# Reading mutations in a minibinder for an Oceanicella actignis protein

The target is a putative sensory transduction regulator from Oceanicella actignis, possibly just one domain of it: MKHLRAAALAAAVALAPLGGAGAANVEADNPWRIAQILQKEGYKAELGVTSKGAPKIESAAEGKKFTVFFYGCANGQDCKSIQFSSGFRNKSPITAAKVNEWNLGKRFARAVSTDKGDAFLRMDVNMKNGGVSQATFENSLALWSLLLADFKRHIGWR

The starting binder, 65 residues long, is: LDESFIKLFLNFYKRMFKFLSSGGSGSDDDDDDDDDDDNKKLTKEEKLKNMMKILKLFLKELAKQ

This is the structural model for those sequences.
Amino acid sequence: MKHLRAAALAAAVALAPLGGAGAANVEADNPWRIAQILQKEGYKAELGVTSKGAPKIESAAEGKKFTVFFYGCANGQDCKSIQFSSGFRNKSPITAAKVNEWNLGKRFARAVSTDKGDAFLRMDVNMKNGGVSQATFENSLALWSLLLADFKRHIGWR
Amino acid sequence: LDESFIKLFLNFYKRMFKFLSSGGSGSDDDDDDDDDDDNKKLTKEEKLKNMMKILKLFLKELAKQ
């Protein structure tokens, strides 16, 4: 006689997902948010304008300066992609052969050399048609930082 | 309002103010990248106009927060 009521169910407080409140995608038409994400991830960010009127962000990683360039812009606005870019000048010229060794063995970031023996490491991120997730952008930024350190070693910079 | 976002704005505003105070010269050190064509640098007025466009984008981003 007498039910023992196990009324112990619980208010399983359903942790509402982060629905609706998920981070918006990162788009190249918003340089302020890209600069803000850089800062929150521990990178300096100095927003400026190139000689061609597009936004740019000056930053650094692994003891090396780099720039985020914005491309596919209309009058310096509504840009469609970004490019991480870092320029290198060694005491000895960086040869096309040295750069080609990098390109044969590495993904994501491409290297180029100039007639003056300088080199650039560059990694583009396409953001057309709604951009990329914030997690993807943060991963791309971390990947860029790692590749920057690897390229420094590859060419014997510092 | 996010503190890092405010700091980012203040740094950009200081650069713009420094540009205006210096007569529009001296702080442009980015012309050696490979992505520039052979065109000459923007005039002082064009550079300021572009800085103002970027500042207007700040207001747009602020409104989303």

The target site spans a helical stretch around W32 and Q36, strand residues including E46 to T50, F69 and F120, and loop residues such as S51 and N75. The binder has two helices joined by an aspartate-rich loop and starts without a reliable pose.

All structures and binding effects here come from computation, not measurement. Mutations are always in the binder, and each mutant is compared with the reference, the best design so far.

## 1. L8->F/K47->R

What comes of an aromatic ring in helix 1 and an arginine in helix 2? The pair is predicted to be deleterious. Neither design settles convincingly on the target, so contacts cannot explain the difference.

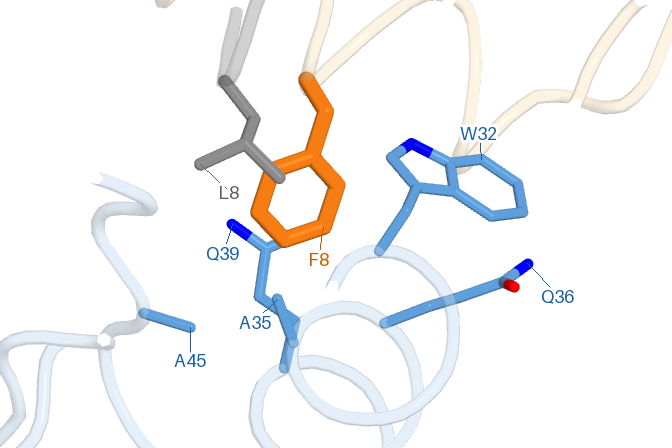
L8->F near target W32, A35, Q36, Q39 and A45, with old side chains gray, new ones orange and target residues blue in all close-ups. Each close-up shows one of several predicted models, with close polar atoms joined by dashes; some don't hold up in repeat predictions, and the text doesn't count them.

## 2. D36->N/E61->Y

Does removing negative charges from the loop and helix 2 matter? The predicted effect is neutral. N36 lies against target F69 and hydrogen-bonds to Y71, while Y61 rests on target N30 and R33. These plausible contacts bring no advantage, so the starting design remains the reference.

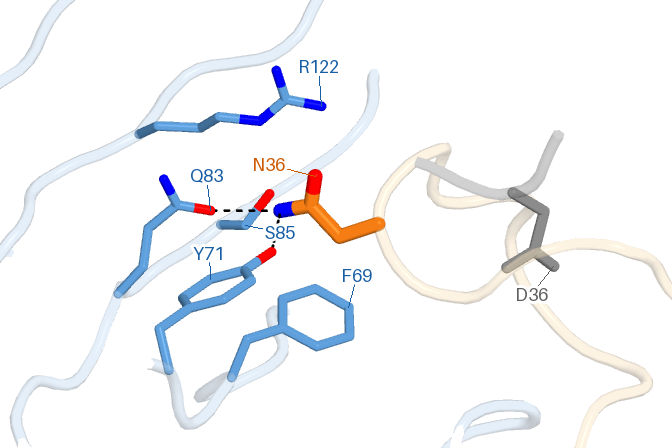
D36->N in superposed designs, with target F69, Y71, Q83, S85 and R122.

## 3. D31->E/K41->H

What if one loop acid lengthens and a loop lysine becomes histidine? This is predicted to be neutral. E31 only grazes target K65 and H41 finds no lasting partner, so neither offers an evident anchor.

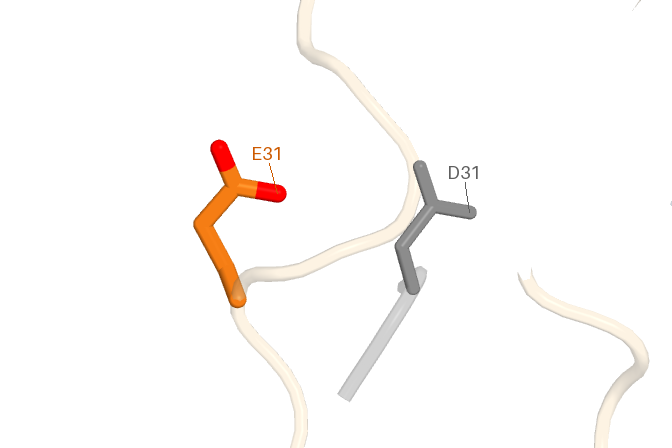
D31->E in superposed designs, with no target residue close enough to show.

## 4. D32->F/L42->E

How does the loop take a ring in one place and an acid in another? The prediction is again neutral. F32 covers target G87, F88, R89, D118 and F120, and E42 leans on target S51. Reaching this partly aromatic patch is not enough here.

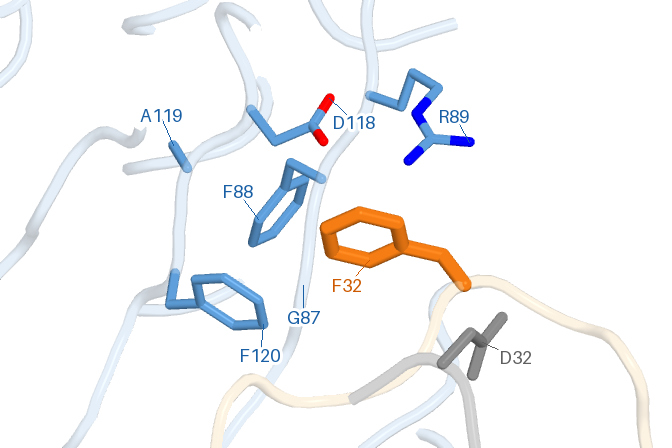
D32->F in superposed designs, with target G87, F88, R89, D118, A119 and F120.

## 5. D35->F/K47->R

What about a ring further along the loop, paired with arginine in helix 2? This mutant is predicted to be strongly beneficial and becomes the reference. F35 settles on target G87, F88, R89, D118 and F120, where a ring plausibly buries more surface than aspartate. R47 has no persistent contact, but neither mutation is tested alone. Since F32 reached the same patch without a gain, the ring's place in the loop may matter.

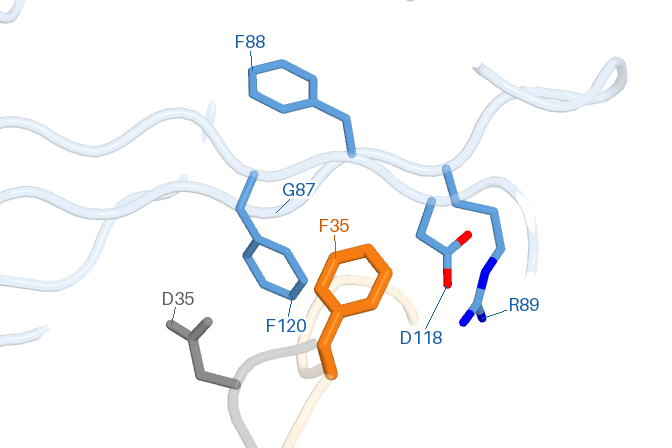
D35->F in superposed designs, with target G87, F88, R89, D118 and F120.

## 6. D2->N/N39->D

Can a negative charge move from the N-terminus to the loop? The exchange is predicted to be strongly deleterious, leaving no dependable pose. D2 had a hydrogen bond to target Q36 and a salt bridge to target K40, while N39 bonded to the target backbone at V49 and S51. Asparagine cannot form that salt bridge, and aspartate lacks a side-chain hydrogen-bond donor, so either loss could matter.

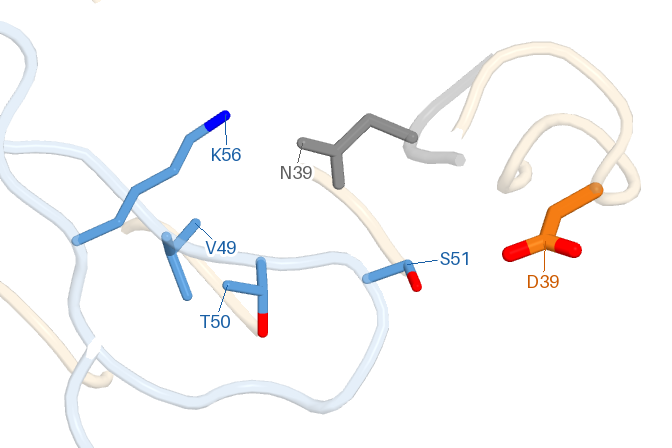
N39->D in superposed designs, with target V49, T50, S51 and K56.

## 7. F35->Y/D38->N

What do an added hydroxyl and a neutralized acid do in the loop? They are predicted to be strongly deleterious. Y35 keeps target F120 but trades the rest of the old patch for F69. Position 38 merely brushes target S51 either way, and binder K53 loses its hydrogen bond to target N75. The hydroxyl may suit the original patch poorly, though the lost charge could also contribute.

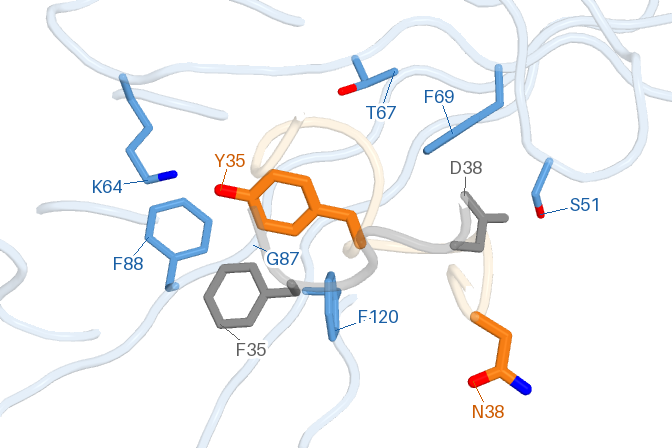
F35->Y/D38->N with target S51, K64, T67, F69, G87, F88 and F120.

## 8. N50->R/K53->A

What happens when positive charge shifts along helix 2? A deleterious effect is predicted. N50 touched target V49 and G53 and bonded to the S51 backbone, whereas R50 rests on S51 near the like-charged target K56. A53 touches target V49 but cannot keep lysine's bond to N75. Binder S4 and N39 also lose hydrogen bonds, and these losses apparently outweigh new packing of binder E61 on target W32.

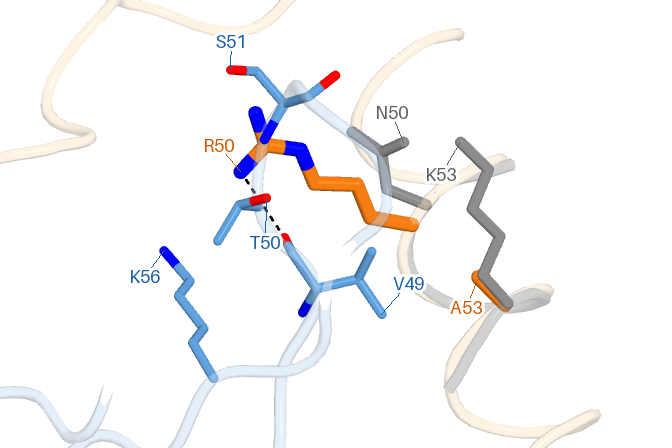
N50->R/K53->A in superposed designs, with target V49, T50, S51 and K56.

## 9. L8->M/L42->V

Are leucines in helix 1 and the loop interchangeable with other nonpolar residues? These replacements are predicted to be strongly deleterious, and the pose becomes uncertain. L8 fitted among target W32, A35, Q36, Q39 and A45, and L42 lay on target S51. Flexible methionine or shorter valine may fit less well despite similar chemistry.

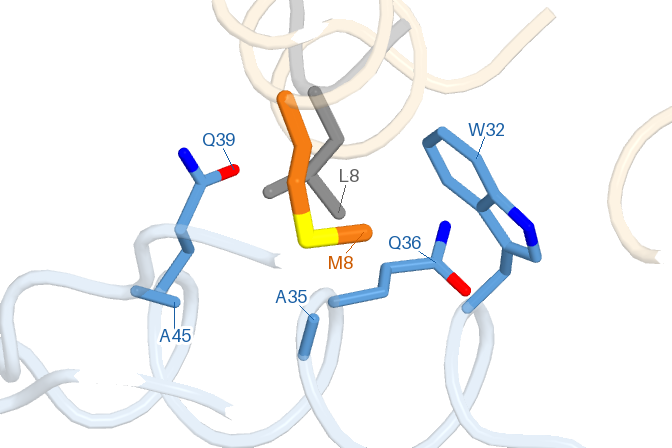
L8->M in superposed designs, with target W32, A35, Q36, Q39 and A45.

## 10. F35->M/F58->M

Can methionine stand in for phenylalanine in both the loop and helix 2? The mutant has no trustworthy pose, and the change is predicted to be strongly deleterious. F35 covered the patch around target F88 and F120, and F58 lay against target W32. Both sites may prefer a flat, rigid ring.

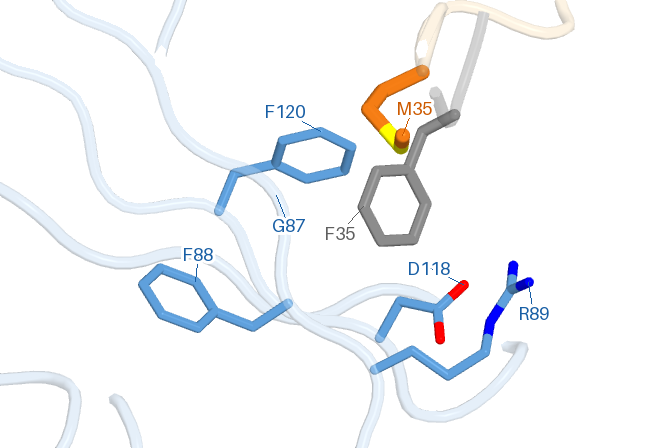
F35->M in superposed designs, with target G87, F88, R89, D118 and F120.

## 11. R15->K/N39->K

How do lysines fare in helix 1 and the loop? Together they are predicted to be deleterious. K15 keeps arginine's salt bridge to target E46 and bond to the L47 backbone, but loses its packing on E46. K39 gives up the backbone bonds to target V49 and S51 and only skims K52. The pose shifts and binder F35 leaves target F88 and R89, suggesting that preserving the salt bridge is insufficient.

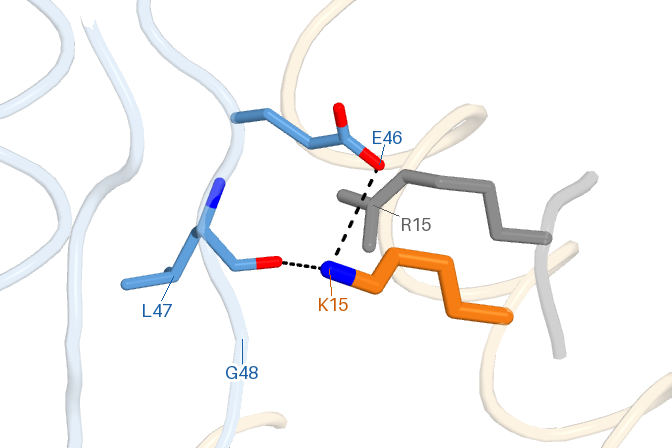
R15->K with target E46, L47 and G48.

## 12. D31->N/F35->T

What follows from two small, uncharged polar residues in the loop? The predicted result is deleterious, with a shifted pose. N31 loses aspartate's salt bridge to target K65 and only grazes F69. T35 has no stable contact, probably being too short to cover the surface that phenylalanine did.

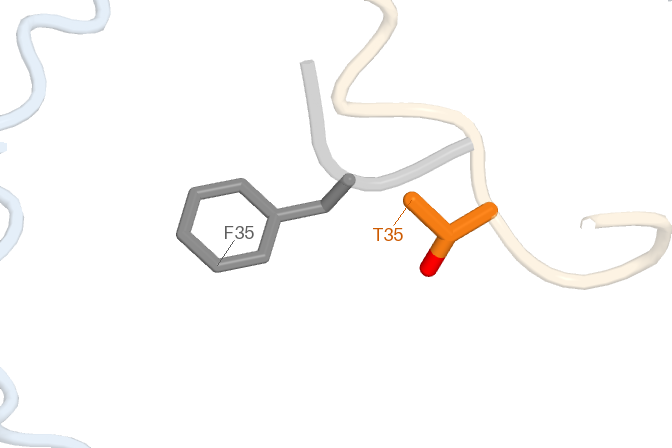
F35->T in superposed designs, with no target residue close enough to show.

## 13. L57->V/F58->I

Does helix 2 accept adjacent beta-branched residues? They are predicted to be strongly deleterious, and no reliable pose remains. L57 touched target P31 and Q77, and F58 touched target W32. Valine and isoleucine are smaller than the residues they replace, and branching near the backbone can disfavor a helix, so packing or folding may suffer.

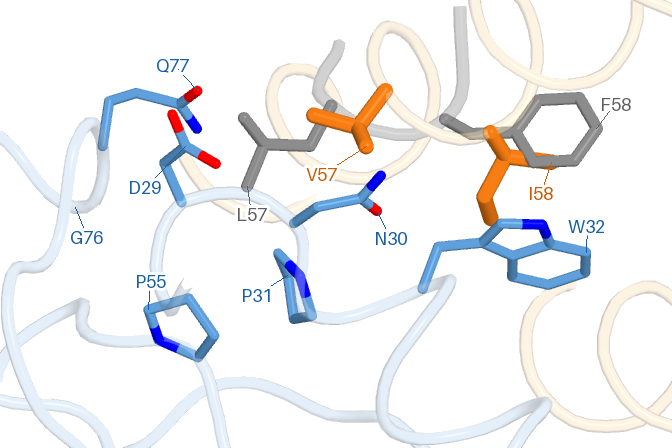
L57->V/F58->I with target D29, N30, P31, W32, P55, G76 and Q77.

## 14. I54->L/L57->Q

What about a leucine and a glutamine one turn apart in helix 2? This pair is predicted to be beneficial and is carried into the reference. Q57 trades packing on target P31 and Q77 for a bond to the D29 backbone and packing on W32, plausibly suiting a long polar side chain. L54 retains a backbone hydrogen bond to target W32 but loses isoleucine's packing on W32, L47, V49 and P55.

As the pose shifts, binder F12 reaches target G48, and R15 gains a salt bridge to target E58 while nearing the like-charged K56. Some other contacts disappear, and neither mutation can take sole credit.

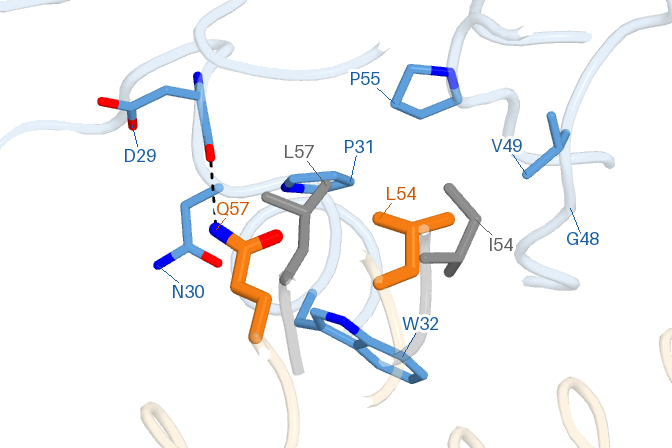
I54->L/L57->Q with target D29, N30, P31, W32, G48, V49 and P55.

## 15. K7->N/F58->M

What results from asparagine in helix 1 and methionine in helix 2? This combination is predicted to be deleterious. Position 7 hardly meets target Q39 in either form. M58 still touches target W32, but binder F5 no longer does, hinting that the ring at 58 supports neighboring packing.

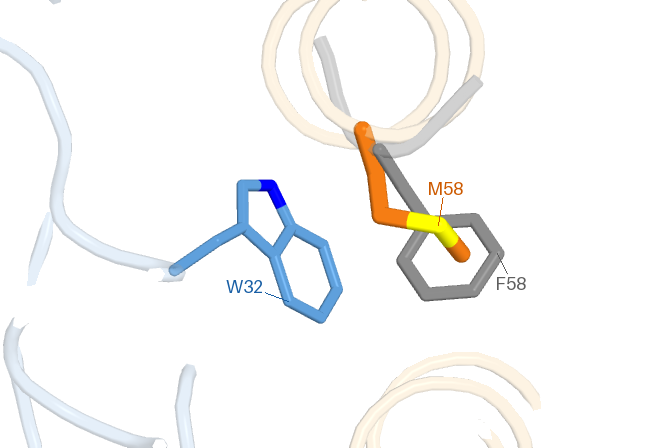
F58->M with target W32.

## 16. F5->Q/L8->F

Can helix 1 give up a ring at one position and gain it at another? The move is predicted to be strongly deleterious, with no convincing pose. F5 lay on target W32 and Q36, with L8 against the same target helix. Glutamine offers less nonpolar surface, and F8, also present in the first mutant, may crowd the space leucine filled.

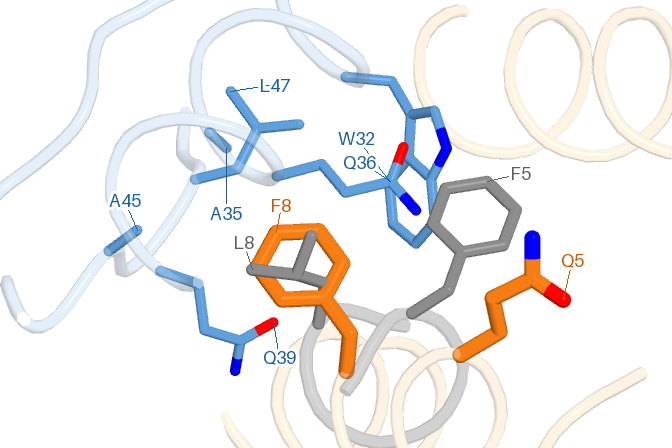
F5->Q/L8->F with target W32, A35, Q36, Q39, A45 and L47.

## 17. F9->G/K40->P

What do glycine in helix 1 and proline in the loop bring? They are predicted to be beneficial, and this mutant becomes the reference. Before and after, position 9 only brushes target W32, and position 40 target S51 and K52. Elsewhere, binder R15 gains a bond to the target E46 backbone and L54 packs on target P55. Proline may restrain the loop, but the mutated residues' own contacts do not explain the gain.

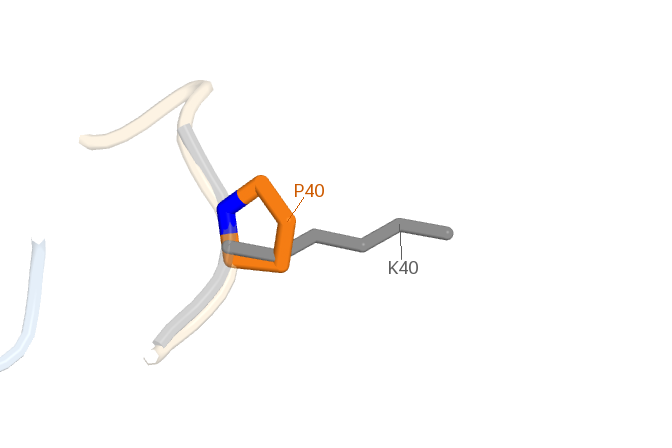
K40->P, with no target residue close enough to show.

## What the target wants from a binder

The overall best design carries F9->G/D35->F/K40->P/K47->R/I54->L/L57->Q. It has a confident modelled interface and is predicted to bind far better than the start: LDESFIKLGLNFYKRMFKFLSSGGSGSDDDDDDDFDDDNPKLTKEERLKNMMKLLKQFLKELAKQ

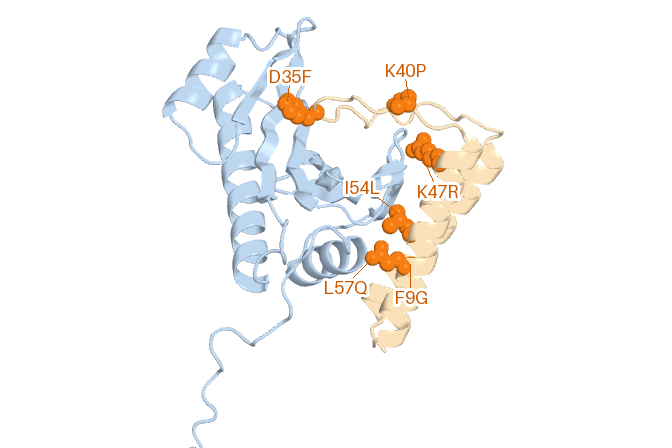
The final complex, with the target pale blue, the binder pale orange and side chains that differ from the start as orange spheres.

The predictions favor nonpolar packing around target W32, supplied by binder rings at 5, 12 and 58 and leucine at 8. Nearby, leucine at 54 meets target P55, and glutamine at 57 bonds to the D29 backbone. They also favor arginine at 15, facing target E46 and E58, and aspartate at 2, near target Q36.

Along the target's V49 to G53 stretch, the favored design offers hydrogen bonds from D32, R47, N50 and the L42 backbone, while binder K53 reaches target N75. Phenylalanine is favored at 35, although it finally packs on target R110 and bonds through its backbone to Y71, so its original patch appears dispensable.

The predictions disfavor replacing the rings at 5, 35 and 58, reshaping L8, charging position 39, and placing arginine at 50 near target K56. Because every mutant pairs two mutations, these preferences for individual positions remain inferences.